A proline flanked by an aspartate and a glutamate marked the long loop of the site on this target, a DUF6894 domain-containing protein. The binder was a 93-residue minibinder. All structures were modeled, and the effects on binding were estimated from them without any experimental test.

Target sequence: MPRFFFHIRTRDGQLLKDPEGQECANLQVVEDDAMASAKEILAEGLLAGKPLLTGNSFEIFDERDVLVLEFPFSRAAEKPGARP

Starting binder: GRIVLFIDVSAKGEELVRNAEKIEKEIMAALRKEMKNEREYRRKFKSFFLLLASSSSGKSSFTFKSRKDAEIFAKVLRKVFGDKVKVRVEEVQ

This is the structural model for those sequences.
């Protein structure tokens, strides 16, 4: 099963590497995990008084060190199905 | 109610980043032995790692669906961090 590395790009530009990664069957699973993880991180950060976490993003790489998905945490703060 | 694990780690953020690979390997190896839902515990770890590595205070909290899982995570953190971590599990309405 393919392995993906969910690195976190901080608002100030630092890259917090995911040294172990995780196995995901495909990119849809990767995106679903990114959304679920970002929602959880934002919720936990809000409870801990850290209001700037929406400025972070996942930069997700495959085993060949190719960027396959960039996921801004701000997307996890949007309501599902909400329209402008 | 919800089950919440409260965490207070005294380690500095820079030290955590410098040792991140070793710390993650130890935590994930212990969690793999204790928890069967790899995807769920990886989400908790990503939250923990971001908040801990980017903050000098080391204070975080995580919600769990079961007290058993929260206690397993607490046990692993005590094993890895020893006296440098304070953890408690509470049910919150």
């Amino acid at each position: 099963m393919p392995r993906f590395f969910f690195h976190i790009r901080t608002r100030d530009g630092q890259l917090l590497k995911d040294p172990e990664g995780q196995e995901c069957a495909n990119l849809q699973v990767v995106e679903d995990d990114a959304m679920a993880s970002a929602k959880e991180i934002l919720a936990e950060g809000l409870l801990a008084g850290k209001p700037l976490l929406t400025g972070n993003s996942f930069e997700i790489f495959d085993e060949r060190d190719v960027l396959v998905l960039e996921f801004p945490f701000s997307r996890a703060a949007e309501k599902p199905g909400a329209r402008p | 109610g919800r089950i919440v694990l409260f965490i207070d780690v005294s380690a500095k953020g820079e030290e955590l980043v410098r040792n991140a690979e070793k710390i993650e390997k130890e935590i994930m190896a212990a969690l793999r032995k204790e928890m069967k839902n790899e995807r769920e515990y990886r989400r908790k770890f990503k939250s923990f790692f971001l908040l801990l590595a980017s903050s000098s205070s080391g204070k975080s909290s995580f919600t769990f669906k079961s007290r058993k899982d929260a206690e397993i995570f607490a046990k692993v953190l005590r094993k890895v961090f020893g006296d440098k971590v304070k953890v408690r599990v509470e049910e919150v309405q």

Each mutant was made from and compared with the parent, meaning the best design up to that point.

Following K59S, the binder was predicted to bind more tightly, and this mutant became the parent. The starting design had no reliable placement on the target, whereas Ser59, in the binder's second strand, made a backbone hydrogen bond to target Lys50. Removing a positive charge near that lysine may have let the strand approach.

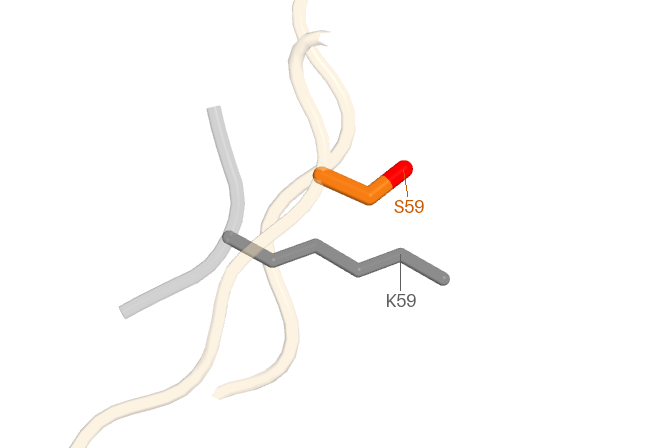
K59S, with the old side chain gray and the new one orange; target residues, blue in close-ups, were too distant to be drawn here. Each close-up shows one of several predicted models, with close polar atoms joined by dashes; some don't hold up in repeat predictions, and the text doesn't count them.

Checked in silico, K46Y/S55Y looked like a downgrade and was dropped. Lys46, in the binder's second helix, had grazed target Phe6 and Asp18, and loop residue Ser55 had grazed target Lys50. The mutant could not be placed with confidence. One or both rings may have been too bulky, but their effects could not be separated.

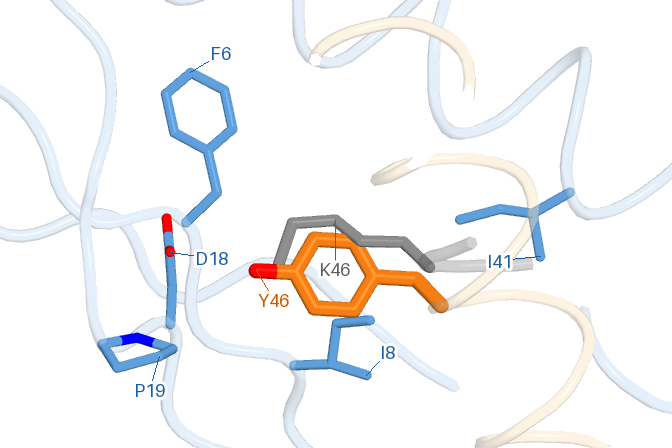
K46Y, with target Phe6, Ile8, Asp18, Pro19 and Ile41.

Per the model, L51K probably lowered affinity sharply, and the parent stayed. Leu51, in the second helix, had rested against target Glu44, Gly45, Lys50 and Leu53, and with lysine there no dependable complex formed. A positive charge beside target Lys50 and Leu53 was a plausible cause.

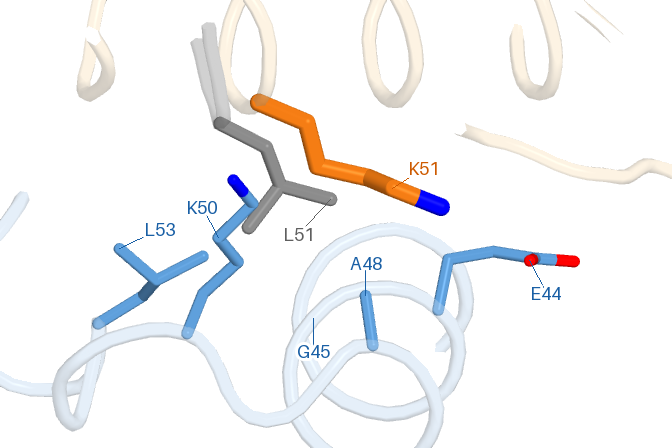
L51K, with target Glu44, Gly45, Ala48, Lys50 and Leu53.

Scoring R32K/F62N suggested essentially unchanged binding, and neither substitution was kept. In the binder's first helix, Lys32 preserved the salt bridge that arginine had made with target Glu20. In the second strand, Asn62 only brushed target Glu44, where phenylalanine had packed. Either basic residue apparently served at position 32, and the ring at 62 seemed dispensable.

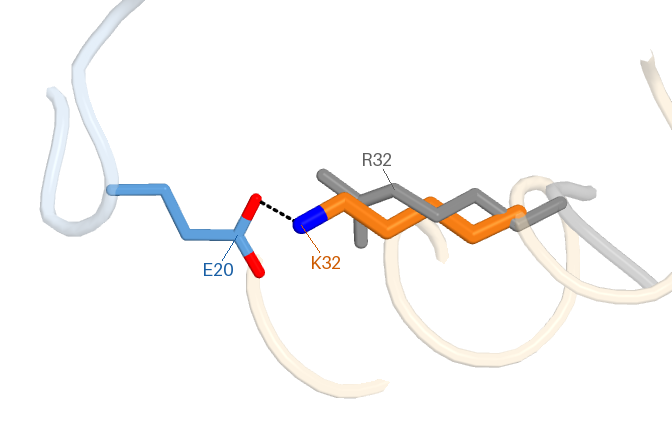
R32K, with target Glu20.

With K44T/L50K in place, the binder fell far below the parent in the predictions, and the pair was discarded. In the second helix, Lys44 had formed salt bridges with target Glu40 and Glu44, while Leu50 had packed against target Ile8, Asn56 and Phe73. The mutant had no convincing binding mode. Losing the charge pairs or putting a charge into a largely hydrophobic patch could each have accounted for that.

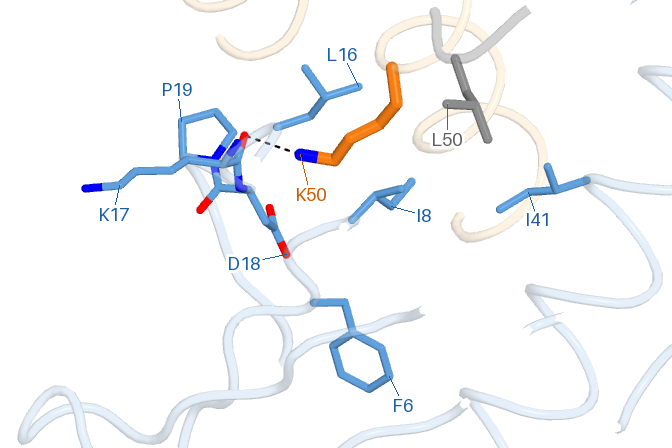
L50K, with target Phe6, Ile8, Leu16 to Pro19, and Ile41.

Following E21Y/L51Q, the binder was expected to bind about as tightly as the parent, which was retained. Position 21, in the first helix, exchanged packing against target Pro19 for a glancing contact with Lys17. Gln51 kept only target Lys50 among leucine's partners. Elsewhere, binder Arg43 gained contact with target Glu40, and binder Val17 left target Leu16. Position 51 thus seemed to tolerate a neutral polar side chain, at least in this pairing.

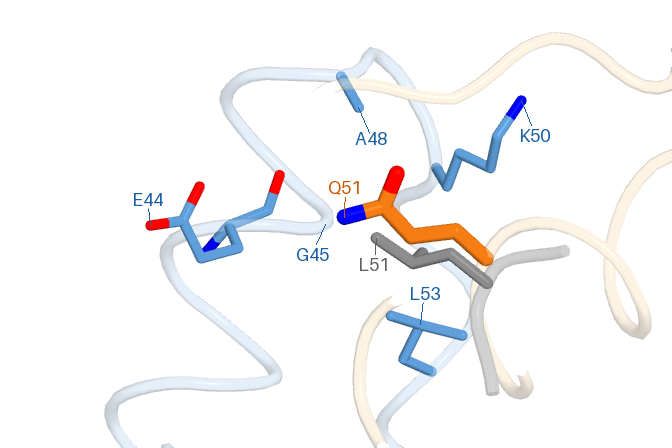
L51Q, with target Glu44, Gly45, Ala48, Lys50 and Leu53.

In silico, L50R/F62V looked like a severe downgrade and was set aside. Leu50 had lain against target Ile8, Asn56 and Phe73, and Phe62 against target Glu44, but the mutant's position on the target was uncertain. Since an earlier mutant had tolerated losing the ring at 62, the charge at 50 was the likelier cause, though it was not tested alone.

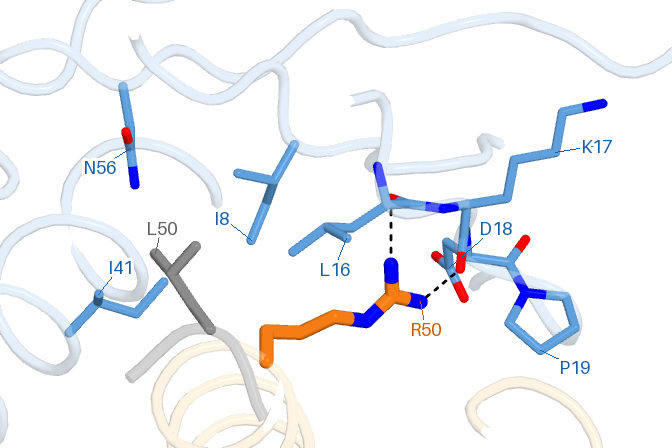
L50R, with target Ile8, Leu16 to Pro19, Ile41 and Asn56.

According to the model, F49Q probably boosted affinity greatly, and this mutant became the parent. Phe49, in the second helix, had only skimmed target Leu16. Gln49 packed against it and hydrogen-bonded to the backbone of target Lys17. An amide can satisfy an exposed backbone group as a phenyl ring cannot, which likely explained the gain. Other contacts shifted too: binder Met28, Arg32 and Arg43 gained packing against target Pro19, Glu20 and Glu40, respectively, while binder Val17 and Glu21 lost theirs.

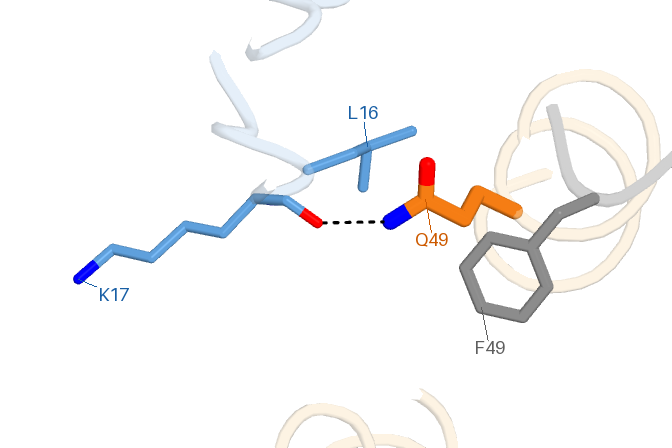
F49Q, with target Leu16 and Lys17.

Scoring S60Q suggested much poorer binding, so it was not kept. Serine and glutamine at this second-strand position both made only marginal contact with target Ala48 and Lys50. However, backbone hydrogen bonds from binder Ala53 to target Gln14 and from binder Ser59 to target Lys50 disappeared. Their loss may have outweighed a new salt bridge from binder Lys46 to target Asp18 and a hydrogen bond from binder Ser47 to target Glu44.

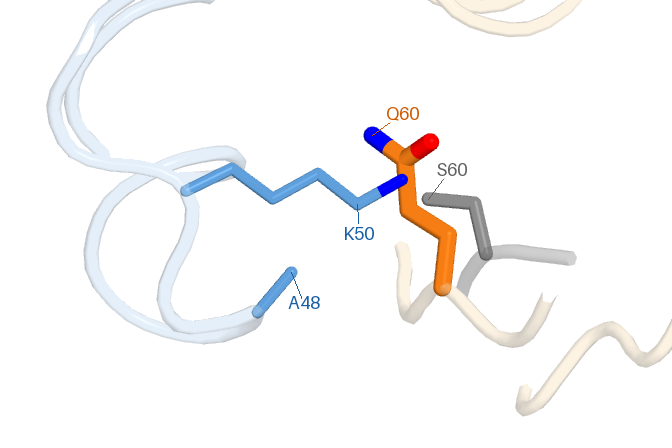
S60Q, with target Ala48 and Lys50.

With R42Y/K44H in place, the modeled binder underperformed the parent by a wide margin and was dropped. Arg42, in the second helix, had paired with target Asp18 and hydrogen-bonded to Gln22 and the backbone of Gly21. Binder Lys44 had bridged target Glu40 and Glu44. No trustworthy complex remained, plausibly because two positive charges facing an acidic surface were removed together.

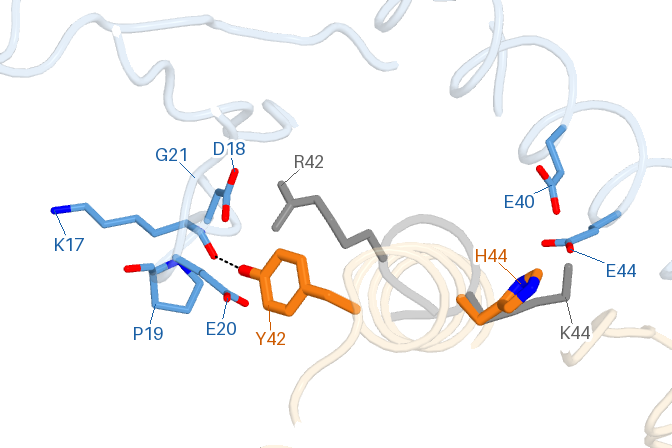
R42Y/K44H, with target Lys17 to Gly21, Glu40 and Glu44.

Following S54I/F62L, tighter binding was predicted, and both substitutions were carried forward. Ser54, at the end of the second helix, had lacked a consistent partner, whereas Ile54 packed against target Lys50. Leu62, like the phenylalanine in this parent, hardly reached target Glu44. Binder Lys25, Arg42 and Lys46 gained packing against target Pro19, Gly21 and Phe6, respectively, although binder Lys46 and Ala53 each lost a hydrogen bond and Lys46 left target Ile41. Isoleucine against the lysine's aliphatic stem may have helped, but neither substitution was isolated.

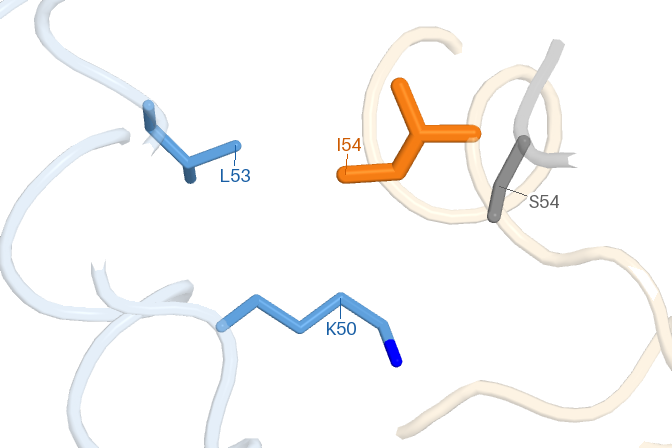
S54I, with target Lys50 and Leu53.

Checked computationally, S47E looked like a major downgrade, and serine stayed. Ser47, in the second helix, had sat against target Glu44. Glutamate packed against both Ile41 and Glu44 of the target, but brought its negative charge close to Glu40 and Glu44, and binder Thr63 lost contact with target Leu47. Repulsion probably outweighed the added packing.

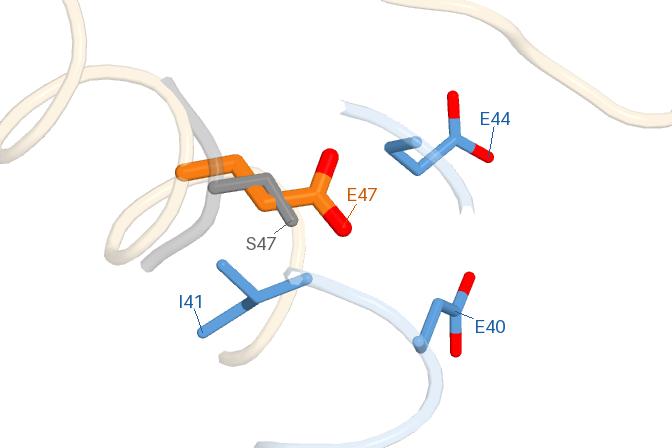
S47E, with target Glu40, Ile41 and Glu44.

Per the model, E24A/K46R probably raised affinity, and this mutant became the parent. Glu24, in the first helix, had only brushed target Lys17 and Pro19, while Ala24 packed against the proline. Arg46 kept lysine's contacts with target Phe6 and Phe58, adding hydrogen bonds to Gln22 and Ser37 and a salt bridge with Asp33, as its broad guanidinium group allows. Binder Arg39 gained a hydrogen bond to the backbone of target Glu23, and binder Arg42 shifted from target Asp18 toward Glu20 and the like-charged Arg3. Either substitution, or both, could have supplied the gain.

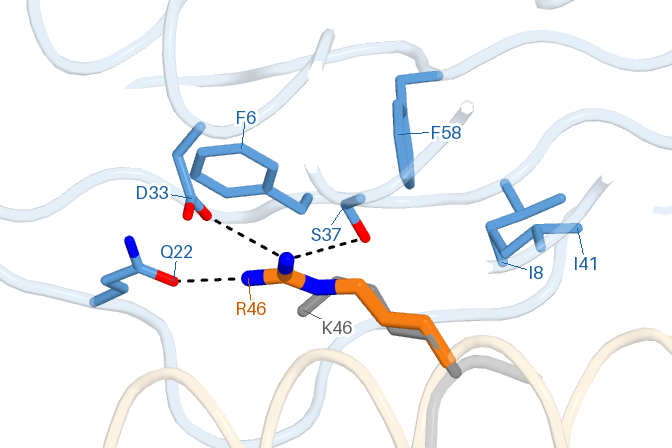
K46R, with target Phe6, Ile8, Gln22, Asp33, Ser37, Ile41 and Phe58.

Scoring V17F suggested little change in binding, and the parent stood. Val17, in the first helix, had scarcely touched target Gln14, and phenylalanine found no lasting partner. The position appeared to lie at the rim of the interface.

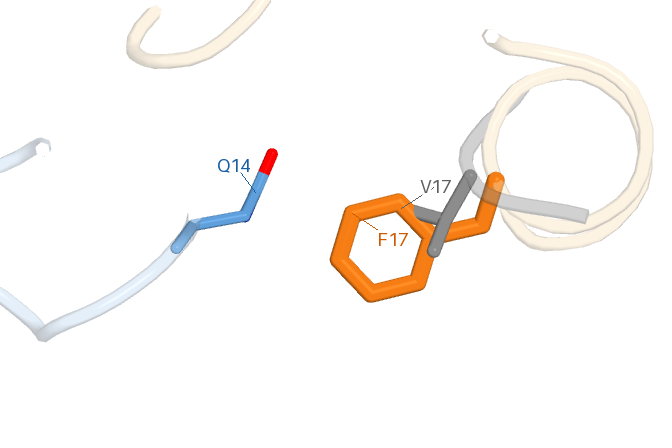
V17F, with target Gln14.

With R39E in place, the binder roughly matched the parent in predicted binding, and arginine was kept. Arg39, early in the second helix, had bonded to the backbone of target Glu23 and paired with Asp33. Glutamate lost both interactions and put a like charge near Asp33. Binder Tyr41 gained a hydrogen bond to target Glu20, but the contacts did not fully explain why the reversal was tolerated.

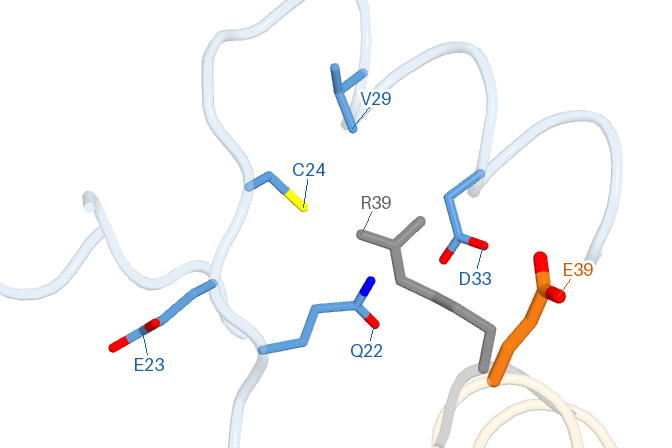
R39E, with target Gln22, Glu23, Cys24, Val29 and Asp33.

Following L51V, the binder was predicted to bind less tightly, so leucine stayed. In this parent Leu51 touched target Glu44, Gly45, Lys50 and Leu53 only lightly, and valine made no persistent contact. The salt bridge from binder Arg39 to target Asp33 was among the losses elsewhere. Valine is shorter and less favorable in a helix than leucine or the tolerated glutamine, and either property may have mattered.

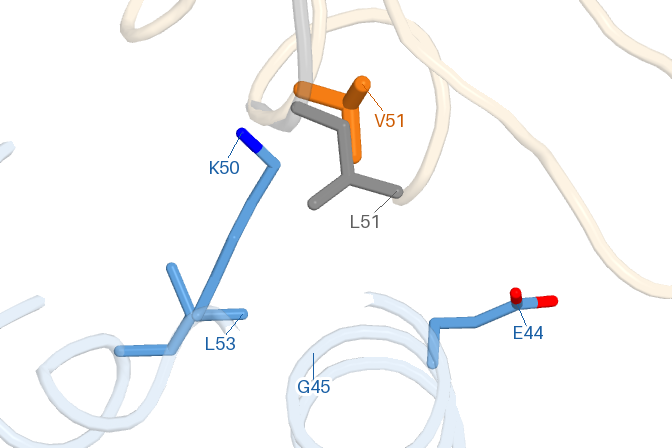
L51V, with target Glu44, Gly45, Lys50 and Leu53.

The best design overall carried E24A/K46R/F49Q/S54I/K59S/F62L. It was predicted to bind far better than the start and had a confidently modeled interface.

Its sequence: GRIVLFIDVSAKGEELVRNAEKIAKEIMAALRKEMKNEREYRRKFRSFQLLLAISSSGSSSLTFKSRKDAEIFAKVLRKVFGDKVKVRVEEVQ

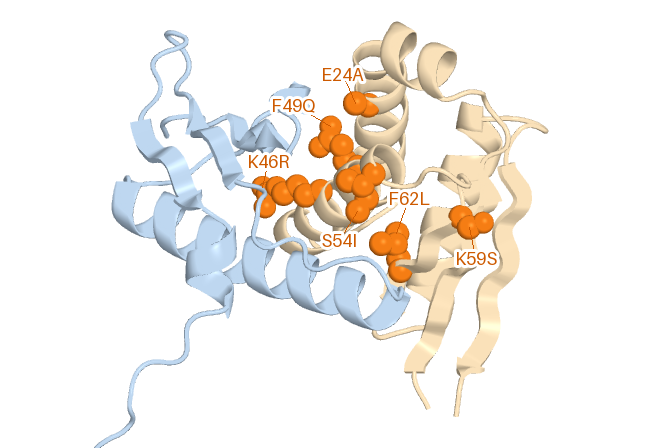
The whole final complex, with the target pale blue, the binder pale orange and the side chains that differed from the start as orange spheres.

The predictions favored a binder whose second helix carried the interface and presented positive charge to the target's acids: Arg42 to Glu20, Arg43 and Arg46 to Asp33, and Lys44 to Glu40 and Glu44. On the same helix they favored hydrophobic Leu50 against target Ile8, Leu16 and Phe73, and an amide at 49 to meet the backbone of target Lys17. Binder Ala24, Lys25, Met28 and Phe45 surrounded target Pro19, a basic residue at 32 paired with target Glu20, and binder Ser59 and Thr63 held the second strand to the target through backbone hydrogen bonds. Among the retained substitutions, only those at 49 and 59 were tested singly.

The predictions disfavored an acid at binder position 47, lysine or valine at 51, lysine at 59 and glutamine at 60. On the evidence of paired substitutions, they also disfavored a positive charge at 50, loss of the basic residues at 42 and 44, and tyrosines at 46 and 55. Positions 17, 39 and 62 appeared more forgiving.